Interviewer: What is the target, and where does the binder sit?

Designer: It is a MarR-family DNA-binding transcriptional regulator from Actinomycetes. A nanobody is modelled against a largely helical surface mixing charged and nonpolar side chains. Every structure and every verdict on binding here comes from computation, not measurement.

Interviewer: The target sequence is: MGGGESRGSQLLPVLSQLVRFLRELEGPDNPSSVALSVLRLLDDDGPGRVTDLARLTRASQPGMTQLIGRLEKSGLVRRVPDPTDGRGVLVEVTQEGRELRARTYAHYAATLDQLFDRLSPEDGDAILRAVPALVRLAEAGQVGSGGEVGSQPEQLKTSP

The starting nanobody is: QVQLVESGGGMVQPGGSLRLSCAASGFTFSNSIMSWVRRAPGKGPEWVSVILENGDSTSYADSVEGRFTISRDNAKNTLYLQMNSLKPEDTALYYCARTQFLFNGYRIYWGQGTQVTVSS

Structure prediction before any mutation:
């Protein structure tokens, strides 16, 4: 029952255009979105199993195994022994992998900064002030999804 | 492994104050967006407050704006929630949450929660 005045109706077209702009940054010269996510997870959280990385990025296990192989061949990750499982293997990010992710994020951020330079300072500030609220909105959208989270917050599921 | 351990809950009378803490480990705290989420009896989760990585940007649910203050100490890997002017409707299990944006998605990690009960 929303008209053109509902908050969703006002926001959706704008978000769609911004998403389209960001997708255009994923050219053939830049790492894939899944690759960037893997490098971020390993950098932030330390070494991880291929099965966990697949789950956390919503990729298939065969797809993740293939990606990890390509990243290892490129020197961006390496396999190390799992100290909690004598036969298991963890993936860890290399310094080159950290640097690639950092350069790619800096490039994407700089591109967004060029868009901000075309706005008034007032409009730019208004957008930045909205970021924490947008995080809350994104977090609210994850409740009840089929996706996995890092911990098991049984108390936060939608069950009564 | 990522761990979030909340503390500081308890019973308090209406109008009182409590300060919640969340000790974080197993990840780079300063790179993570942090939140407080609460679940009142018989209700779904409510995102109470968010604080960005450097601590300069925050957001609050309307129900707590002006009464609650989120903060973080990146040197101590600790998230805080100062709750003032507490009301019975603030009674809930309060969770520390870590939000990690990935390029192709995003993840939330939760603690076990700390109970806050506001009653006379």
């Amino acid at each position: 029952m929303g008209g053109g005045e509902s908050r969703g109706s006002q926001l959706l077209p704008v978000l769609s255009q911004l998403v389209r702009f960001l997708r255009e940054l994923e050219g053939p010269d830049n790492p894939s979105s899944v690759a960037l996510s893997v490098l971020r997870l390993l950098d932030d959280d330390g070494p991880g199993r291929v099965t966990d990385l697949a789950r956390l990025t919503r990729a298939s296990q065969p797809g993740m195994t293939q990606l990890i192989g390509r990243l290892e061949k490129s020197g961006l990750v390496r396999r190390v022994p799992d100290p909690t499982d004598g036969r298991g293997v963890l993936v860890e990010v290399t310094q080159e992998g950290r640097e690639l992710r950092a350069r790619t994020y800096a490039h994407y951020a700089a591109t967004l900064d060029q868009l901000f330079d075309r706005l008034s300072p007032e409009d730019g500030d208004a957008i930045l002030r909205a970021v924490p609220a947008l995080v809350r909105l994104a977090e609210a959208g994850q409740v009840g999804s089929g996706g996995e989270v890092g911990s098991q917050p049984e108390q936060l599921k939608t069950s009564p | 492994q990522v761990q979030l351990v909340e503390s500081g809950g308890g019973m308090v009378q209406p109008g009182g104050s409590l300060r919640l803490s969340c000790a974080a480990s197993g990840f780079t705290f300063s790179n993570s967006i942090m939140s407080w989420v609460r679940r009142a009896p018989g209700k779904g989760p409510e995102w109470v407050s968010v604080i960005l990585e450097n601590g300069d940007s925050t957001s609050y649910a309307d129900s707590v704006e002006g009464r609650f203050t989120i903060s973080r100490d990146n040197a101590k890997n600790t998230l805080y929630l100062q709750m003032n002017s507490l009301k019975p409707e603030d009674t809930a299990l309060y969770y520390c949450a870590r939000t990690q944006f990935l390029f192709n998605g995003y993840r939330i990690y939760w603690g076990q929660g700390t109970q806050v009960t506001v009653s006379s």

Numbering runs sequentially along each chain, not by an antibody scheme. With this nanobody as the baseline, what does F101→E + R107→L in CDR3 do?

Designer: The pair is predicted to be very harmful. In the baseline, F101 rests against target V135 and R107 against target L56; the variant has no reliable pose. A charge beside valine may be costly, but neither mutation is isolated.

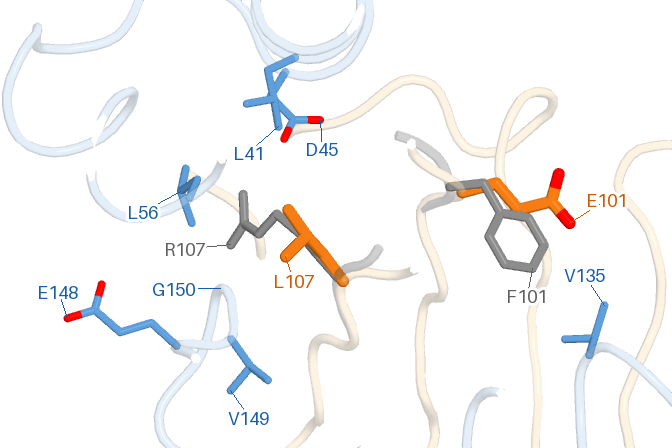
F101→E + R107→L overlaid on the baseline pose near target L56 and V135, with old side chains gray, new ones orange and target residues blue. The close-ups each come from a single predicted structure, whose polar contacts are dashed; the text goes by what most predictions agree on, which may be fewer bonds.

Interviewer: And R98→I + Y106→D, also in CDR3?

Designer: The calculation strongly disfavors it and cannot place the binder reliably. R98 normally forms a salt bridge with target D45, while Y106 lies against target A138, E139 and Q142. Aspartate might repel that glutamate, though either mutation could be responsible.

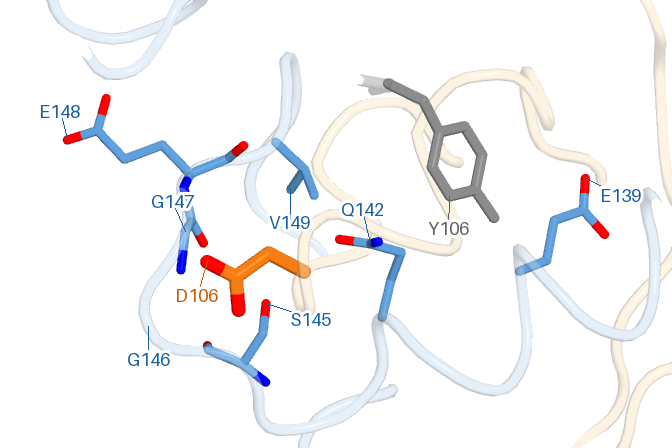
Y106→D overlaid on the baseline pose near target E139 and Q142.

Interviewer: What about S57→W in CDR2 + I108→T in CDR3?

Designer: This is predicted to destabilize the complex greatly. S57 only grazes target P132, whereas I108 sits against target E139 and Q142. With no dependable pose for the variant, added bulk and lost nonpolar surface both remain possible causes.

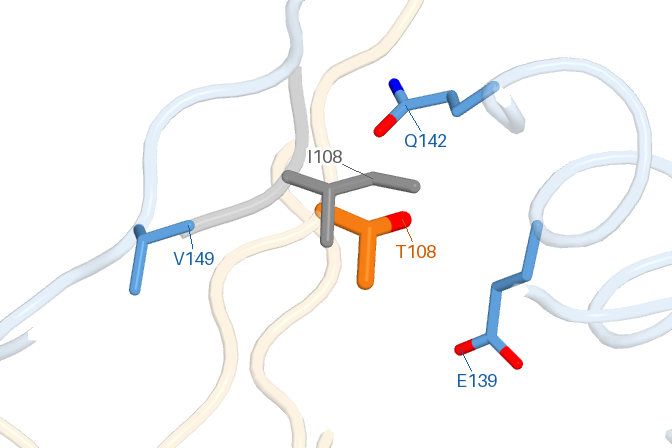
I108→T with target E139, Q142 and V149.

Interviewer: How does L102→I in CDR3 fare?

Designer: It is computed to be unfavorable. Leucine touches target R40 and L41; isoleucine touches target S37, L41 and T57. The pose shifts, and CDR1 loses hydrogen bonds to target D44, suggesting that branching near the backbone fits poorly here.

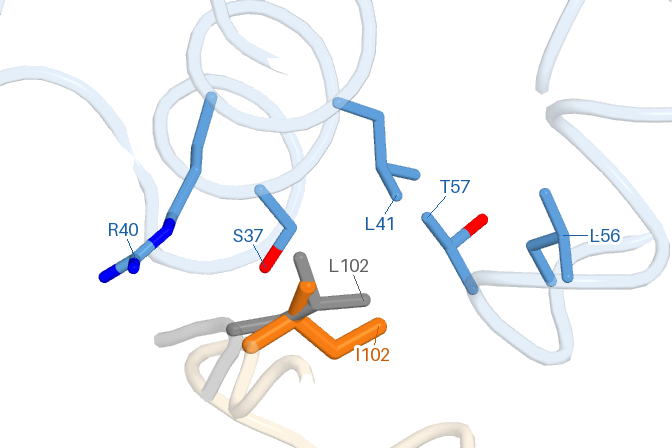
L102→I among target S37, R40, L41 and T57.

Interviewer: And V50→I in CDR2?

Designer: It is predicted to be harmless but no help, so valine stays. Both side chains meet target P132 and V135. Isoleucine gives up target R136, and some framework contacts with target Q155 and L156 also disappear.

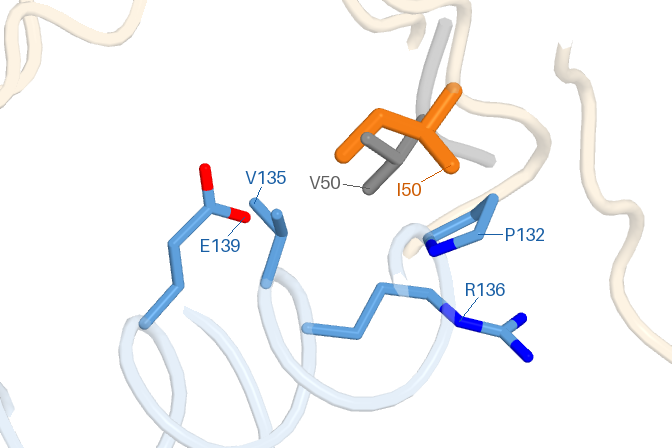
V50→I beside target P132, V135 and R136.

Interviewer: What does T28→K in CDR1 do?

Designer: It is predicted to boost binding and joins the baseline. Lysine keeps threonine's backbone-to-backbone hydrogen bond with target D44 and adds a salt bridge to target D43. A long, positive side chain plausibly suits this acidic patch.

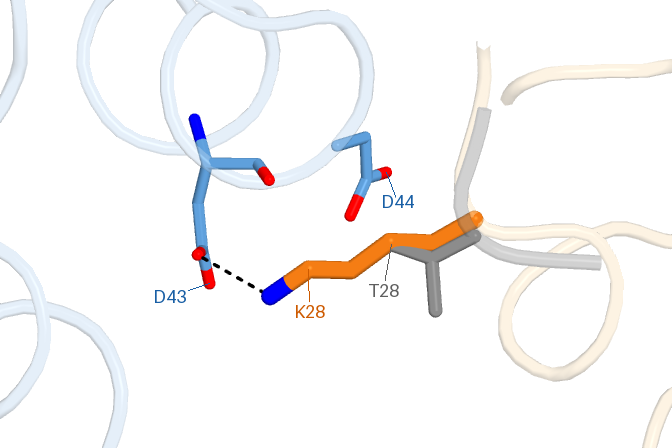
T28→K beside target D43 and D44.

Interviewer: What about V50→I + L102→F?

Designer: Together they are predicted to diminish binding. Residue 50 trades target R136 for P132, and residue 102 adds target R40 to S37 and L41. Elsewhere, hydrogen bonds to target R136 and E139 vanish. Since V50→I was neutral on the earlier baseline, the bulky ring is the likelier cause.

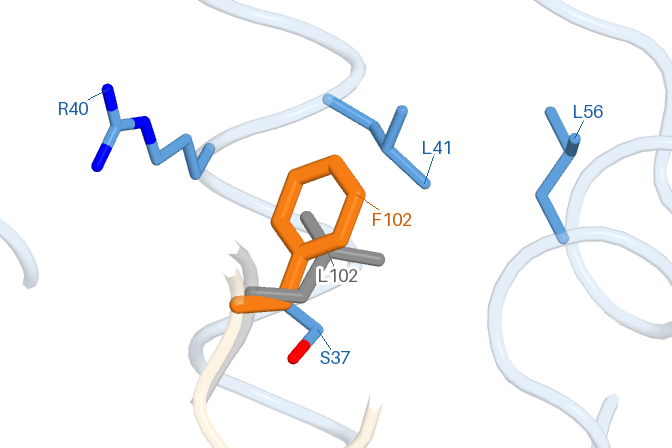
L102→F among target S37, R40 and L41.

Interviewer: And F101→L + N104→T in CDR3?

Designer: The calculation rates this about even, so the baseline stands. Leucine loses the ring's contact with target V135 and only brushes target R40. Threonine retains asparagine's hydrogen bonds to target S37 and swaps the bond to target T57 for packing, which may help explain the tolerance.

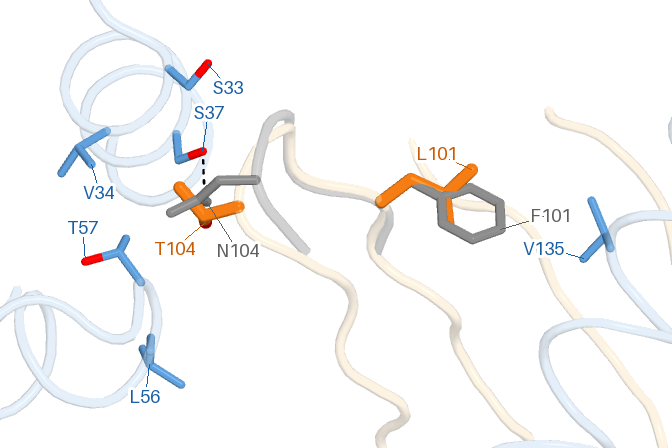
F101→L + N104→T with target S37, T57 and V135.

Interviewer: How about Q100→I, in the same loop?

Designer: It is computed to be neutral and is not kept. Glutamine's hydrogen bond to target D44 gives way to packing against target R40, apparently an even trade.

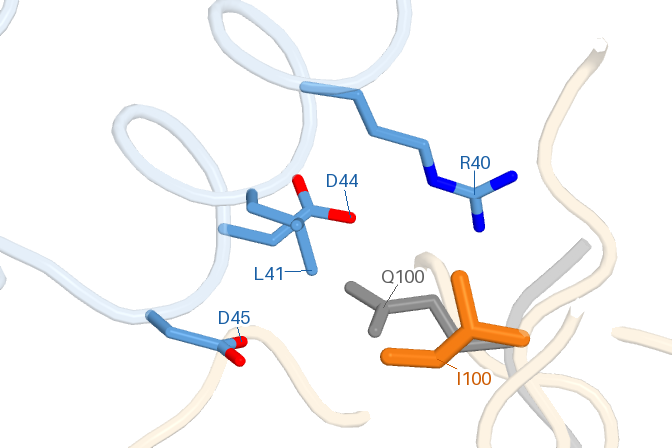
Q100→I near target R40 and D44.

Interviewer: What happens with R98→T + Y109→W in CDR3?

Designer: Predicted binding hardly changes, and neither is retained. Residue 109 stays peripheral either way. Threonine loses the salt bridge to target D45, but binder R107 takes it over, which may compensate.

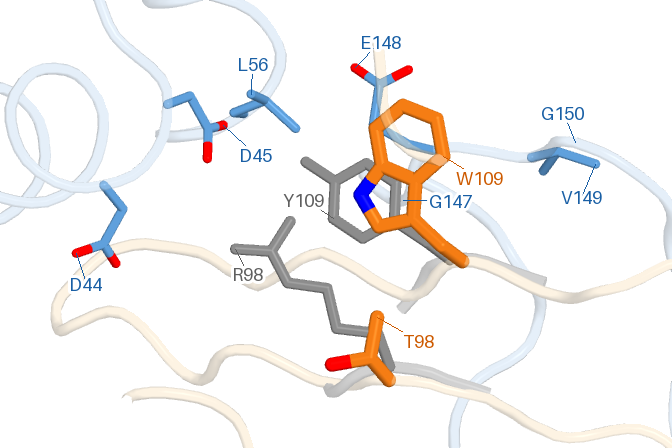
R98→T + Y109→W with target D45, L56 and G150.

Interviewer: And S59→W in CDR2 + Q100→L?

Designer: This design is favored by the calculation and becomes the baseline. Tryptophan gives up serine's hydrogen bond to target R136 but covers target P132, A133 and R136. Leucine exchanges the bond to target D44 for contact with target R40. Isoleucine made that exchange without benefit, which points toward tryptophan without proving it responsible.

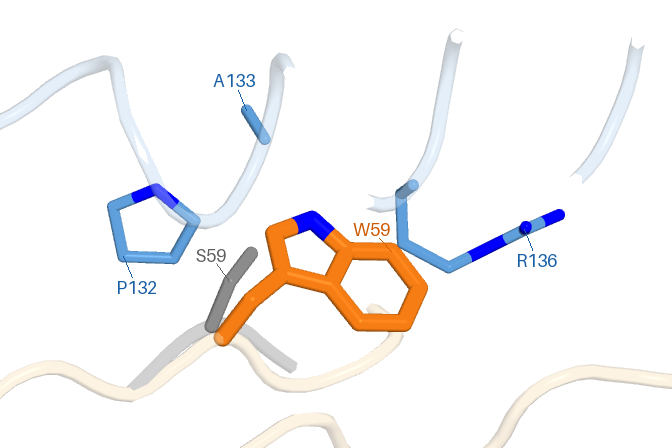
S59→W against target P132, A133 and R136.

Interviewer: What does W59→M do from there?

Designer: It is predicted to be harmful, so tryptophan stays. Methionine reaches the same target residues, but the pose moves and the framework loses contacts with target Q152, P153 and Q155. A broad, rigid ring may seat the binder better than a flexible chain.

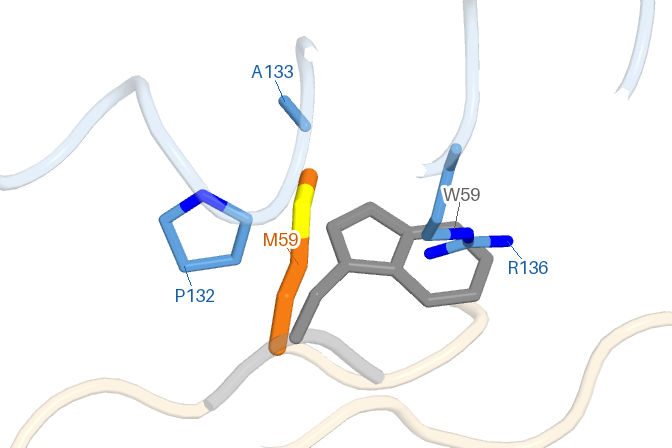
W59→M against target P132, A133 and R136.

Interviewer: How about F27→H in CDR1 + R98→Y?

Designer: That is computed to be highly unfavorable, with no trustworthy pose. F27 only skims target D44 and D45, while R98 pairs with the latter. Losing that salt bridge was tolerated in the threonine design, so these contacts alone do not explain the drop.

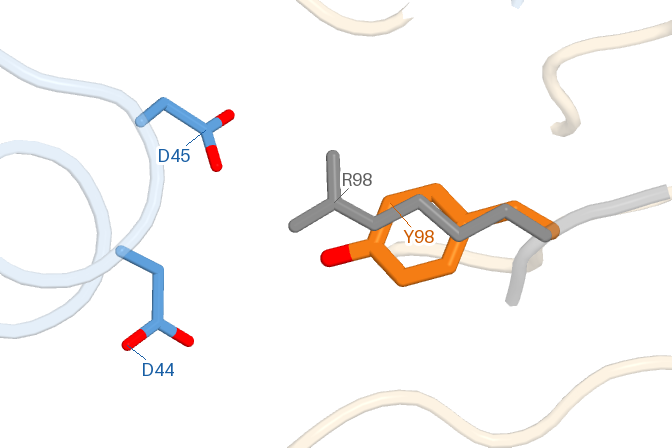
R98→Y overlaid on the baseline pose near target D44 and D45.

Interviewer: And S57→R + Y106→L?

Designer: The pair is predicted to stabilize the complex, and both enter the baseline. Arginine keeps serine's contact with target P132, reaches target L128 and forms a salt bridge with target D125. Leucine touches target A138 as well as Q142, which tyrosine already met. Charge pairing, nonpolar packing or both could account for the gain.

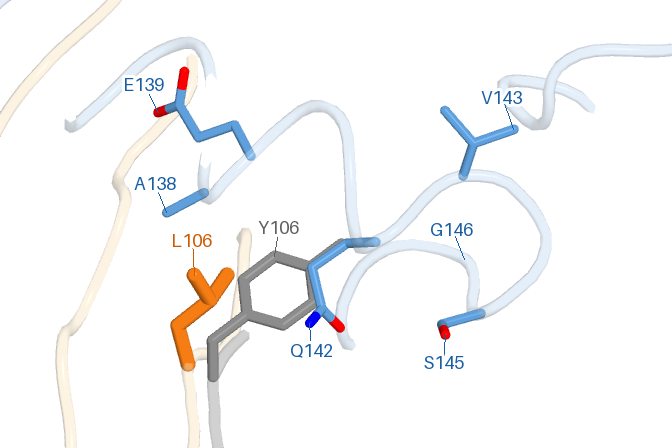
Y106→L near target A138, E139 and Q142.

Interviewer: What about N104→Q?

Designer: It is predicted to be harmless, without an advantage, so asparagine remains. Glutamine still hydrogen-bonds to target S37 and adds bonds to target S33 and R58. However, the bond to target T57 goes, and binder F103 leaves target Y108, so gains and losses may cancel.

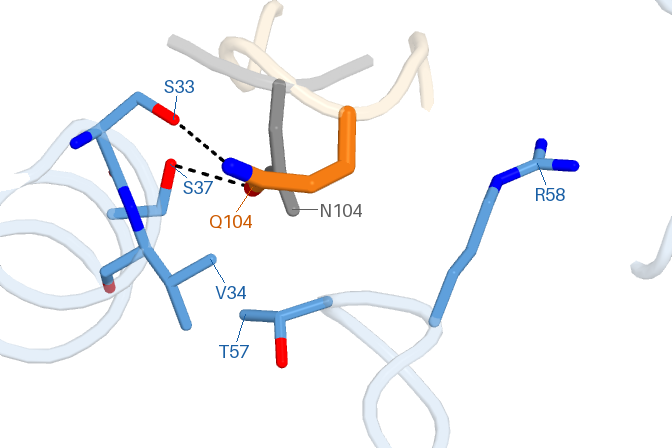
N104→Q among target S33, S37, T57 and R58.

Interviewer: Which design ranks highest overall?

Designer: The one carrying T28→K + S57→R + S59→W + Q100→L + Y106→L. It is computed to be far more favorable than the start, with a confidently modelled interface.

Its sequence is: QVQLVESGGGMVQPGGSLRLSCAASGFKFSNSIMSWVRRAPGKGPEWVSVILENGDRTWYADSVEGRFTISRDNAKNTLYLQMNSLKPEDTALYYCARTLFLFNGLRIYWGQGTQVTVSS

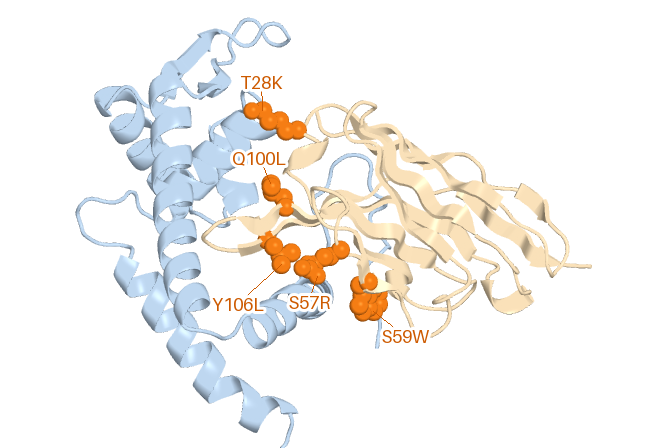
The whole final complex, with the target pale blue, the binder pale orange and side chains that differ from the start as orange spheres.

Interviewer: So what does this target want from a binder?

Designer: The predictions favor positive side chains facing its aspartates: K28 at target D43, R57 at target D125, and an arginine within reach of target D45. They also favor a broad aromatic at binder position 59, over target P132, A133 and R136. Leucines at binder positions 100 and 106 fit against target R40 and A138 respectively, although they, like R57, are only assessed in paired mutations.

Within CDR3, the calculation prefers leucine at 102, beside target L41, to isoleucine or phenylalanine. Binder position 104 accepts several polar side chains that hydrogen-bond to target S37, and position 50 takes valine or isoleucine.

The predictions argue against acidic residues at binder positions 101 and 106, and against large aromatics at 57 and 98. Those warnings are tentative, because each comes from a design with a second mutation.